# Design review: a minibinder against a Bacillota nicotinamidase

The target is a nicotinamidase from Bacillota, possibly a single domain of it: MFKSILIIDCQNDFISGSLACDNGEIAVKNIINLLNINKDLKVFYSLDWHSENNKSFKINGGIWPVHCVANRFGAKLEESFYKELQHKNHSPNNKKILFLKGKNDHIEEYSAYEGENILGNKINEVLDKDVIVCGIASEFCVKETVEDLIRNGFNVKLYIDGVAYVNKKEHEKTLNNLREQGAKFI

The starting design is a helical minibinder of 65 residues: SVSDEEWKELAIAILSAAEAAFEAGDRELSQAFFRLFAKIPSKYEEGGSRVDADEVRREIARLKQ

## The site

The site is made mostly of target loops, which present the nonpolar side chains of Leu19, Ala20, Ile63, Trp64, Pro65, Phe140 and Val166. Among and around them lie charged target residues, including Asp22, Glu25, Lys58, Lys143, Glu170 and Lys173. The binder's first helix runs along the target's Lys58 and Ile63 to Pro65, reaching Gly17 and Ser18. Its second helix faces the target's Leu19, Asp22, Trp64, Phe140 and Val166.

All structures and binding effects here are computed, not measured, and may be mistaken. Each variant makes one change to the current lead, the best design up to that point, and is compared with it.

## Glu46→Ser

Glu46, in the binder's second helix, has no steady contact with the target in the starting design. The Glu46→Ser variant's predicted grip on the target is far looser than before.

The variant has no reliable bound pose, and the contacts do not explain why. The starting design remains the current lead.

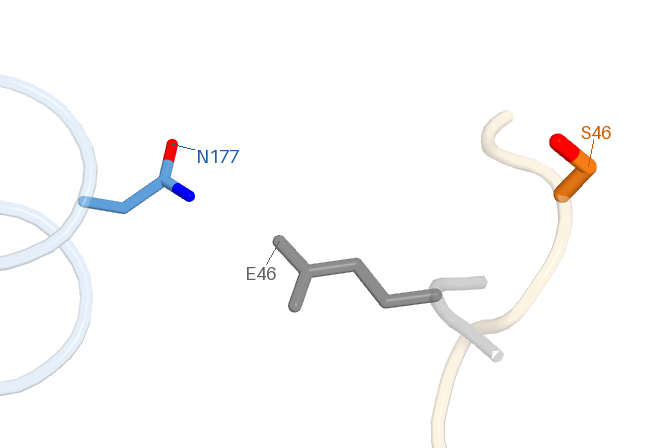
Glu46→Ser is laid onto the earlier design's pose near target Asn177, with the old side chain in gray, the new one in orange and target residues in blue. Here and below, any dashes link polar atoms that lie close in one sampled model; the description keeps to bonds found in a majority of the models.

## Arg35→Met

Arg35, in the binder's second helix, forms a salt bridge with the target's Asp22 and a backbone hydrogen bond to its Asn167. When Arg35→Met is modeled, it appears to impair binding severely.

No convincing placement on the target emerges. Methionine is long but uncharged, so a plausible cause is the loss of the pairing with Asp22, though that cannot be confirmed without a pose. Arg35 stays.

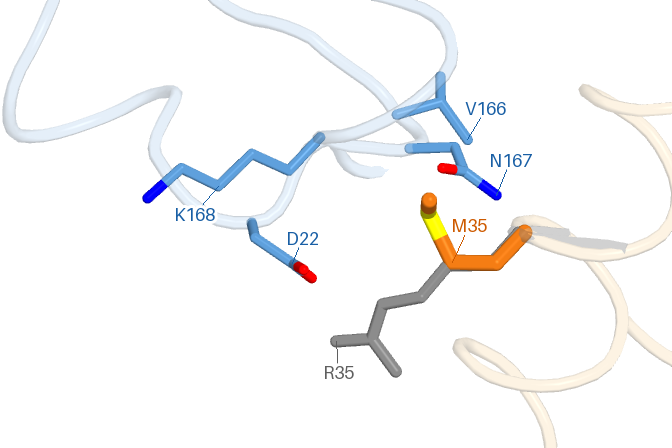
Arg35→Met is laid onto the earlier design's pose, with target Asp22, Val166, Asn167 and Lys168.

## Ala18→Met

Ala18, in the binder's first helix, makes no lasting contact with the target. As a result of Ala18→Met, predicted affinity increases.

Met18 rests against the target's Leu19 and Pro65. Its long, flexible side chain probably covers nonpolar surface that alanine's methyl group cannot reach. This variant becomes the current lead.

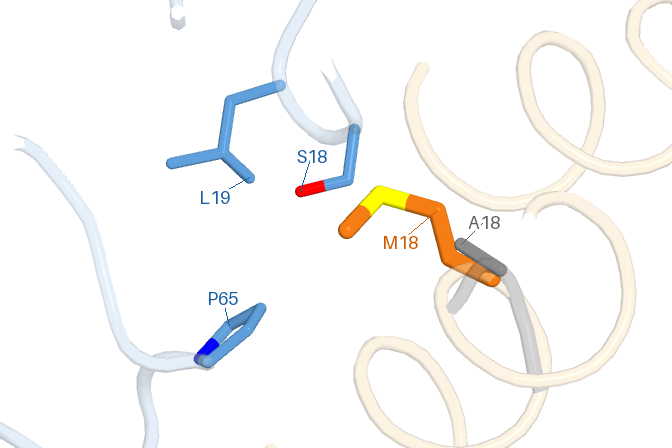
Ala18→Met is shown with target Ser18, Leu19 and Pro65.

## Pro41→His

Pro41 lies in the binder's second helix and does not consistently touch the target. Pro41→His is estimated to boost binding greatly.

His41 lies against the target's Phe140, and the interface shifts elsewhere too. The binder's Arg27 gains a hydrogen bond to the backbone of target Ile15 and a salt bridge with target Glu25, while the binder's Ser42 gains a hydrogen bond to target Glu170. The binder's Lys8 and Lys39 stop leaning on target Ile63 and Glu170, respectively.

The histidine ring is a reasonable partner for a phenyl ring. Removing proline, which cannot donate a backbone hydrogen bond, may also let the helix settle better against the site, and this variant cannot separate the two effects. Carrying both Met18 and His41, it becomes the current lead.

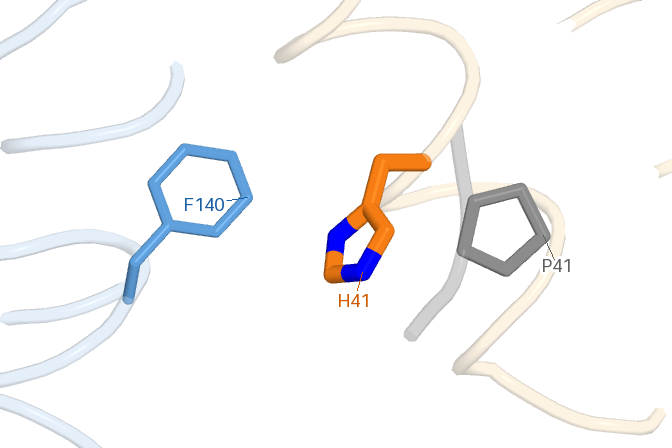
Pro41→His is shown with target Phe140.

## Lys64→Leu

Lys64, near the end of the binder's third helix, has no steady target contact. The Lys64→Leu variant's computed binding is on par with that of the current lead.

Leucine does not engage the target either, which probably explains why trading a charge for a nonpolar group matters so little here. The change is not kept.

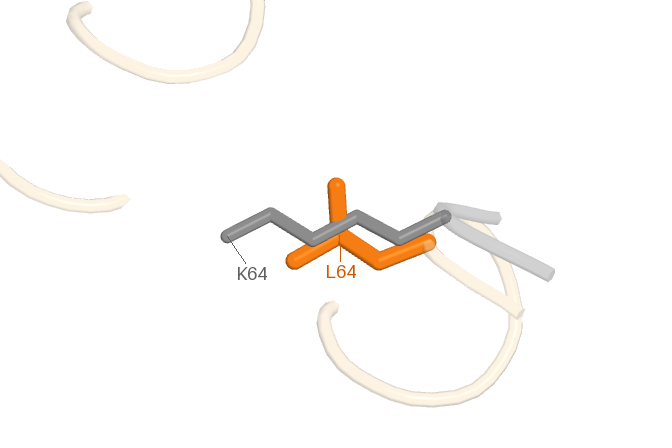
Lys64→Leu is shown with no target residue close enough to draw.

## Phe22→Met

Phe22, in the binder's first helix, sits against the target's Gly17 and Ser18. The predicted effect of Phe22→Met is neutral for binding.

Met22 only grazes the target's Ser16, Gly17 and Ala20. Since thinner contact carries no clear cost, the ring seems to contribute little against these small residues. The current lead keeps Phe22.

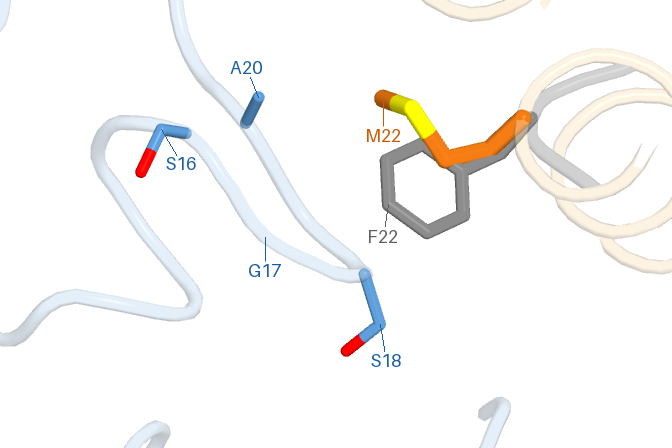
Phe22→Met is shown with target Ser16, Gly17, Ser18 and Ala20.

## Phe22→Tyr

The same binder phenylalanine, resting on target Gly17 and Ser18, now receives a hydroxyl group. The Phe22→Tyr variant's modeled grip is no tighter or looser than before.

Tyr22 keeps the same partners, and its hydroxyl finds no steady hydrogen bond to the target. Together with the methionine result, this suggests a tolerant position. Phe22 again stays.

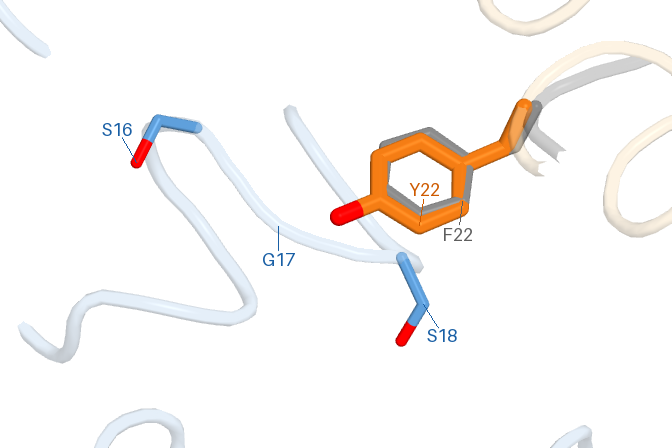
Phe22→Tyr is shown with target Ser16, Gly17 and Ser18.

## Glu45→Gln

In the current lead, Glu45 of the binder's second helix forms a salt bridge with target Lys143 but also lies near the like charge of target Glu144. In the model, Glu45→Gln appears to leave binding unaffected.

Gln45 merely brushes those residues. Removing the charge gives up an attraction and a repulsion together, and they may roughly cancel. The change is not carried forward.

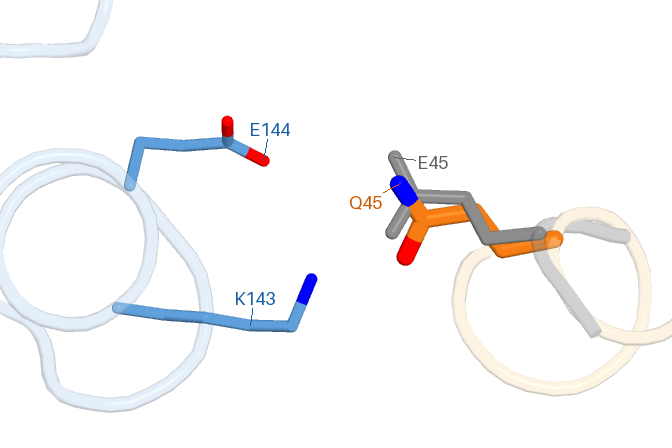
Glu45→Gln is shown with target Lys143 and Glu144.

## Lys8→Leu

Lys8, in the binder's first helix, donates a hydrogen bond to the backbone of target Gly61. With Lys8→Leu, predicted affinity holds.

Leu8 cannot make that bond and instead settles against target Ile63. Nonpolar contact may make up for the loss, or the bond may be worth little to begin with. The current lead retains Lys8.

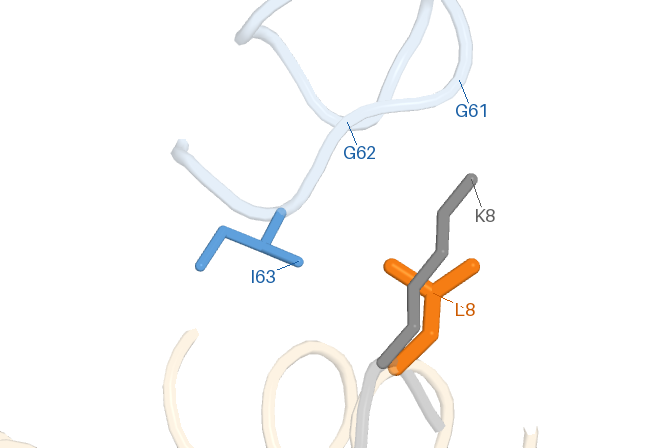
Lys8→Leu is shown with target Gly61, Gly62 and Ile63.

## Glu45→Lys

This change reverses the charge of the binder's Glu45, which pairs with target Lys143 and sits close to target Glu144. The model estimates that Glu45→Lys does not appreciably change binding.

Lys45 forms no stable contact, even with Glu144. Negative, neutral and positive side chains all fare alike, so this mixed-charge patch appears to add little net attraction. Glu45 remains.

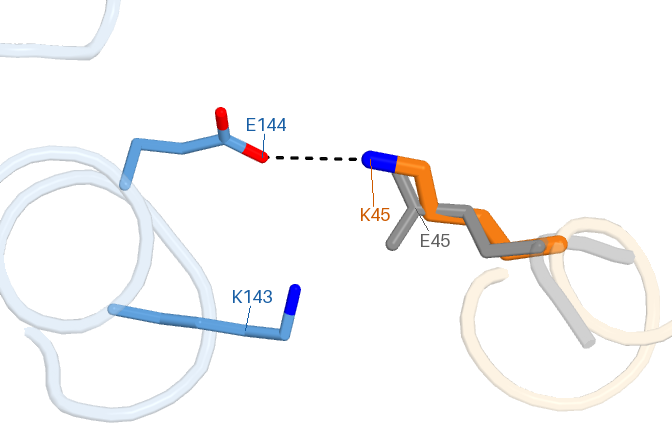
Glu45→Lys is shown with target Lys143 and Glu144.

## Phe34→Leu

Phe34, in the binder's second helix, nestles among the target's Leu19, Ala20, Trp64 and Val166. The Phe34→Leu variant's predicted binding is weaker than that of the current lead.

Leu34 still reaches Leu19 and Val166 but loses Ala20 and Trp64. Being nonpolar is apparently not enough here, and the broader ring is probably needed to span the patch and meet the tryptophan. Phe34 is retained.

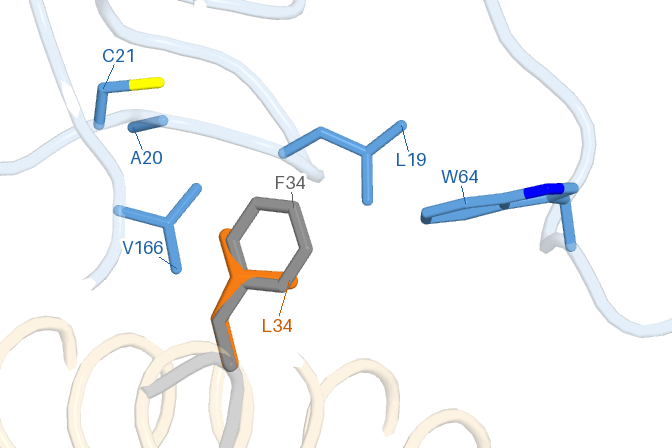
Phe34→Leu is shown with target Leu19, Ala20, Cys21, Trp64 and Val166.

## Glu46→Asp

In the current lead, unlike the starting design, the binder's Glu46 forms a salt bridge with target Lys173. The computed effect of Glu46→Asp on binding is neutral.

Aspartate is shorter by a methylene group yet keeps the salt bridge, presumably because the flexible lysine can adjust. The current lead is unchanged.

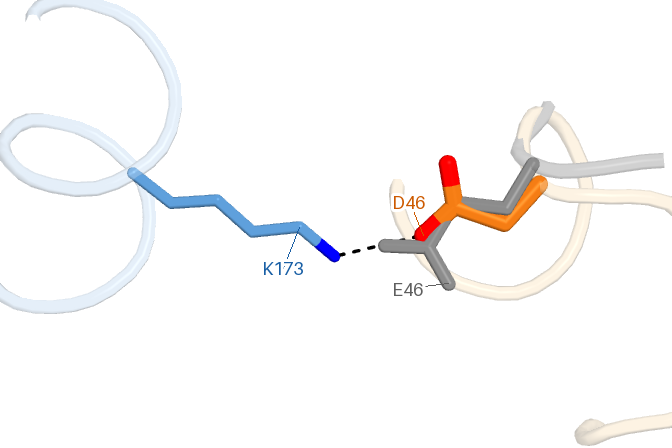
Glu46→Asp is shown with target Lys173.

## Leu15→Phe

Leu15, in the binder's first helix, lies against the target's Ile63, Trp64 and Pro65. The Leu15→Phe variant is predicted to hold the target about as tightly as before.

Phe15 touches the same residues. Elsewhere, the binder's Lys8 gains contact with target Ile63, its Ser16 loses a hydrogen bond to target Lys58, and its Met18 loses contact with target Pro65. The ring seems to fit by rearranging its neighbors, with no net benefit, and Leu15 stays.

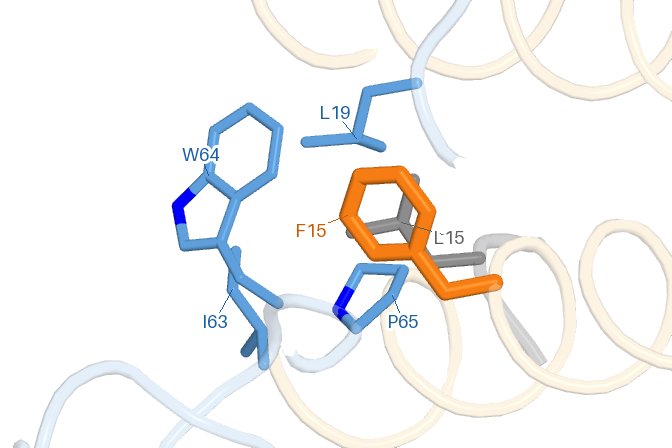
Leu15→Phe is shown with target Leu19, Ile63, Trp64 and Pro65.

## Glu19→Gln

Glu19, in the binder's first helix, rests on target Pro65, and its starting salt bridge with target Lys58 is absent in the current lead. As modeled, Glu19→Gln leaves binding essentially unaffected.

Gln19 keeps the contact with Pro65, which likely depends on the side chain's shape more than its charge. The change is not adopted.

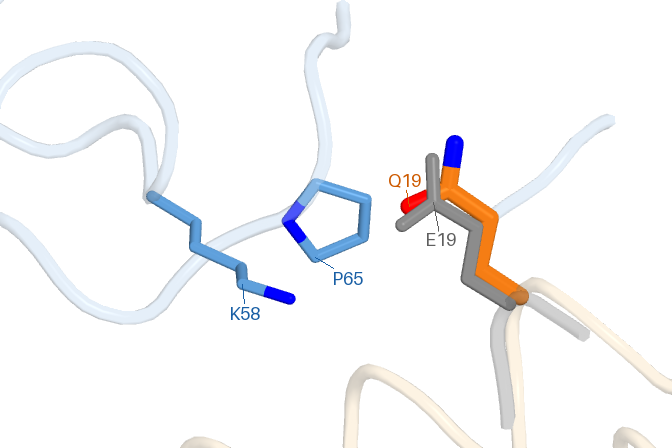
Glu19→Gln is shown with target Lys58 and Pro65.

## Ile12→Arg

Ile12, in the binder's first helix, contacts the target's Lys58 and Ile63. After Ile12→Arg, expected affinity is about the same.

Arg12 preserves those contacts and adds hydrogen bonds to the backbone of target Gly61 and Gly62. Meanwhile, the binder's Lys8 loses its bond to Gly61 and rests on Ile63 instead. Arginine seems to take over the lysine's role, which would explain why the new bonds bring no clear gain. Ile12 is kept.

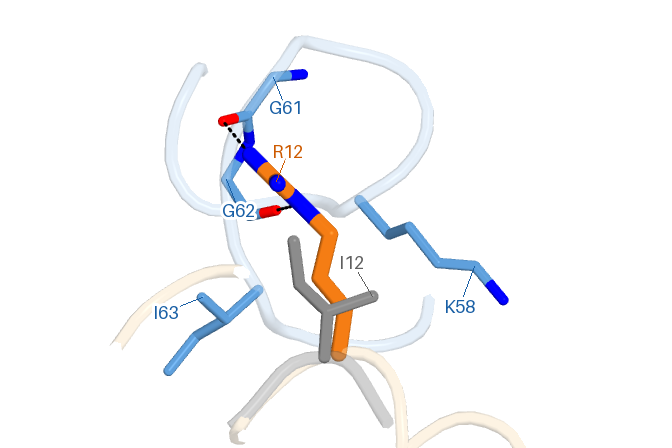
Ile12→Arg is shown with target Lys58, Gly61, Gly62 and Ile63.

## Phe37→Met

Phe37, in the binder's second helix, fits against the target's Ile63, Trp64 and Phe140. The model estimates that Phe37→Met diminishes binding.

Met37 makes only glancing contact with Ile63 and loses both aromatic partners. A slender, flexible chain probably cannot replace the flat face that phenylalanine offers these rings. Phe37 stays.

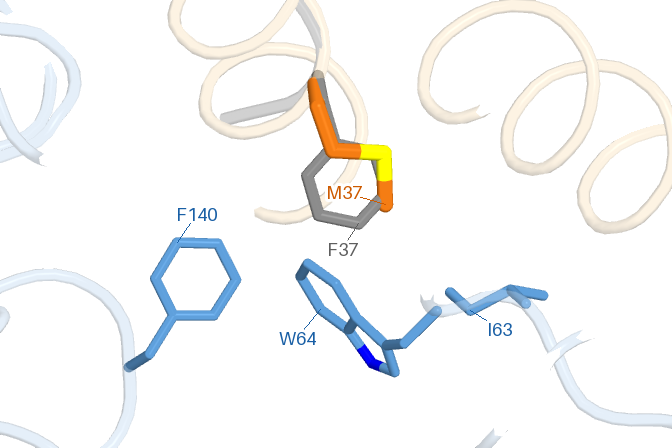
Phe37→Met is shown with target Ile63, Trp64 and Phe140.

## Glu46→Gln

This change removes the charge that the binder's Glu46 uses to pair with target Lys173. The Glu46→Gln variant's predicted binding matches that of the current lead.

Gln46 has no persistent target contact, so the salt bridge appears dispensable. That leaves the large loss with serine unexplained, although serine was tested in the starting design, before Met18 and His41 were present. Glu46 is retained.

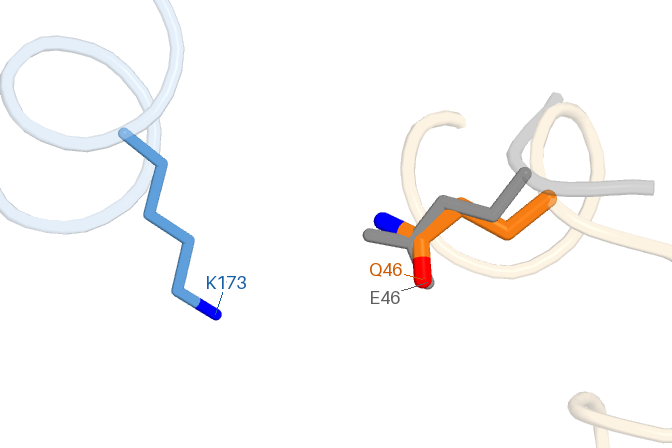
Glu46→Gln is shown with target Lys173.

## The resulting design

The best design overall carries Ala18→Met and Pro41→His. Its predicted binding is far better than that of the starting design, and its interface is modeled with confidence.

Its sequence is: SVSDEEWKELAIAILSAMEAAFEAGDRELSQAFFRLFAKIHSKYEEGGSRVDADEVRREIARLKQ

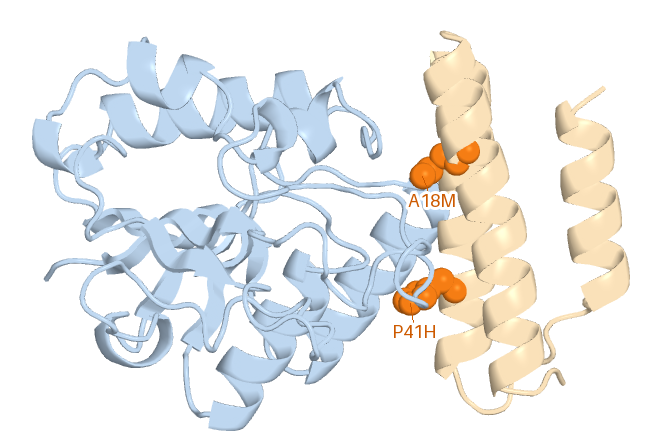
The whole final complex is shown with the target in pale blue, the binder in pale orange and the side chains that differ from the start as orange spheres.

## What this target wants from a binder

The predictions favor broad coverage of the target's nonpolar loops. Aromatic rings suit binder positions 34 and 37, which meet target Trp64 and its neighbors. A long nonpolar side chain such as methionine suits position 18, against target Leu19 and Pro65. Histidine in place of proline at position 41, beside target Phe140, gives the largest predicted gain. Position 15 accepts leucine or phenylalanine.

The predictions also favor keeping the binder's Arg35 near target Asn167, although its salt bridge with Asp22 does not persist in the final design. Binder positions 8, 12, 19, 22, 45 and 64 tolerate the changes tried without benefiting from them, and position 46 accepts glutamate, aspartate or glutamine.

The choices to avoid, by these predictions, are nonaromatic replacements at binder positions 34 and 37 and a return to alanine at 18 or proline at 41. Methionine at 35 and serine at 46 also warrant caution, since each costs the starting design its modeled pose.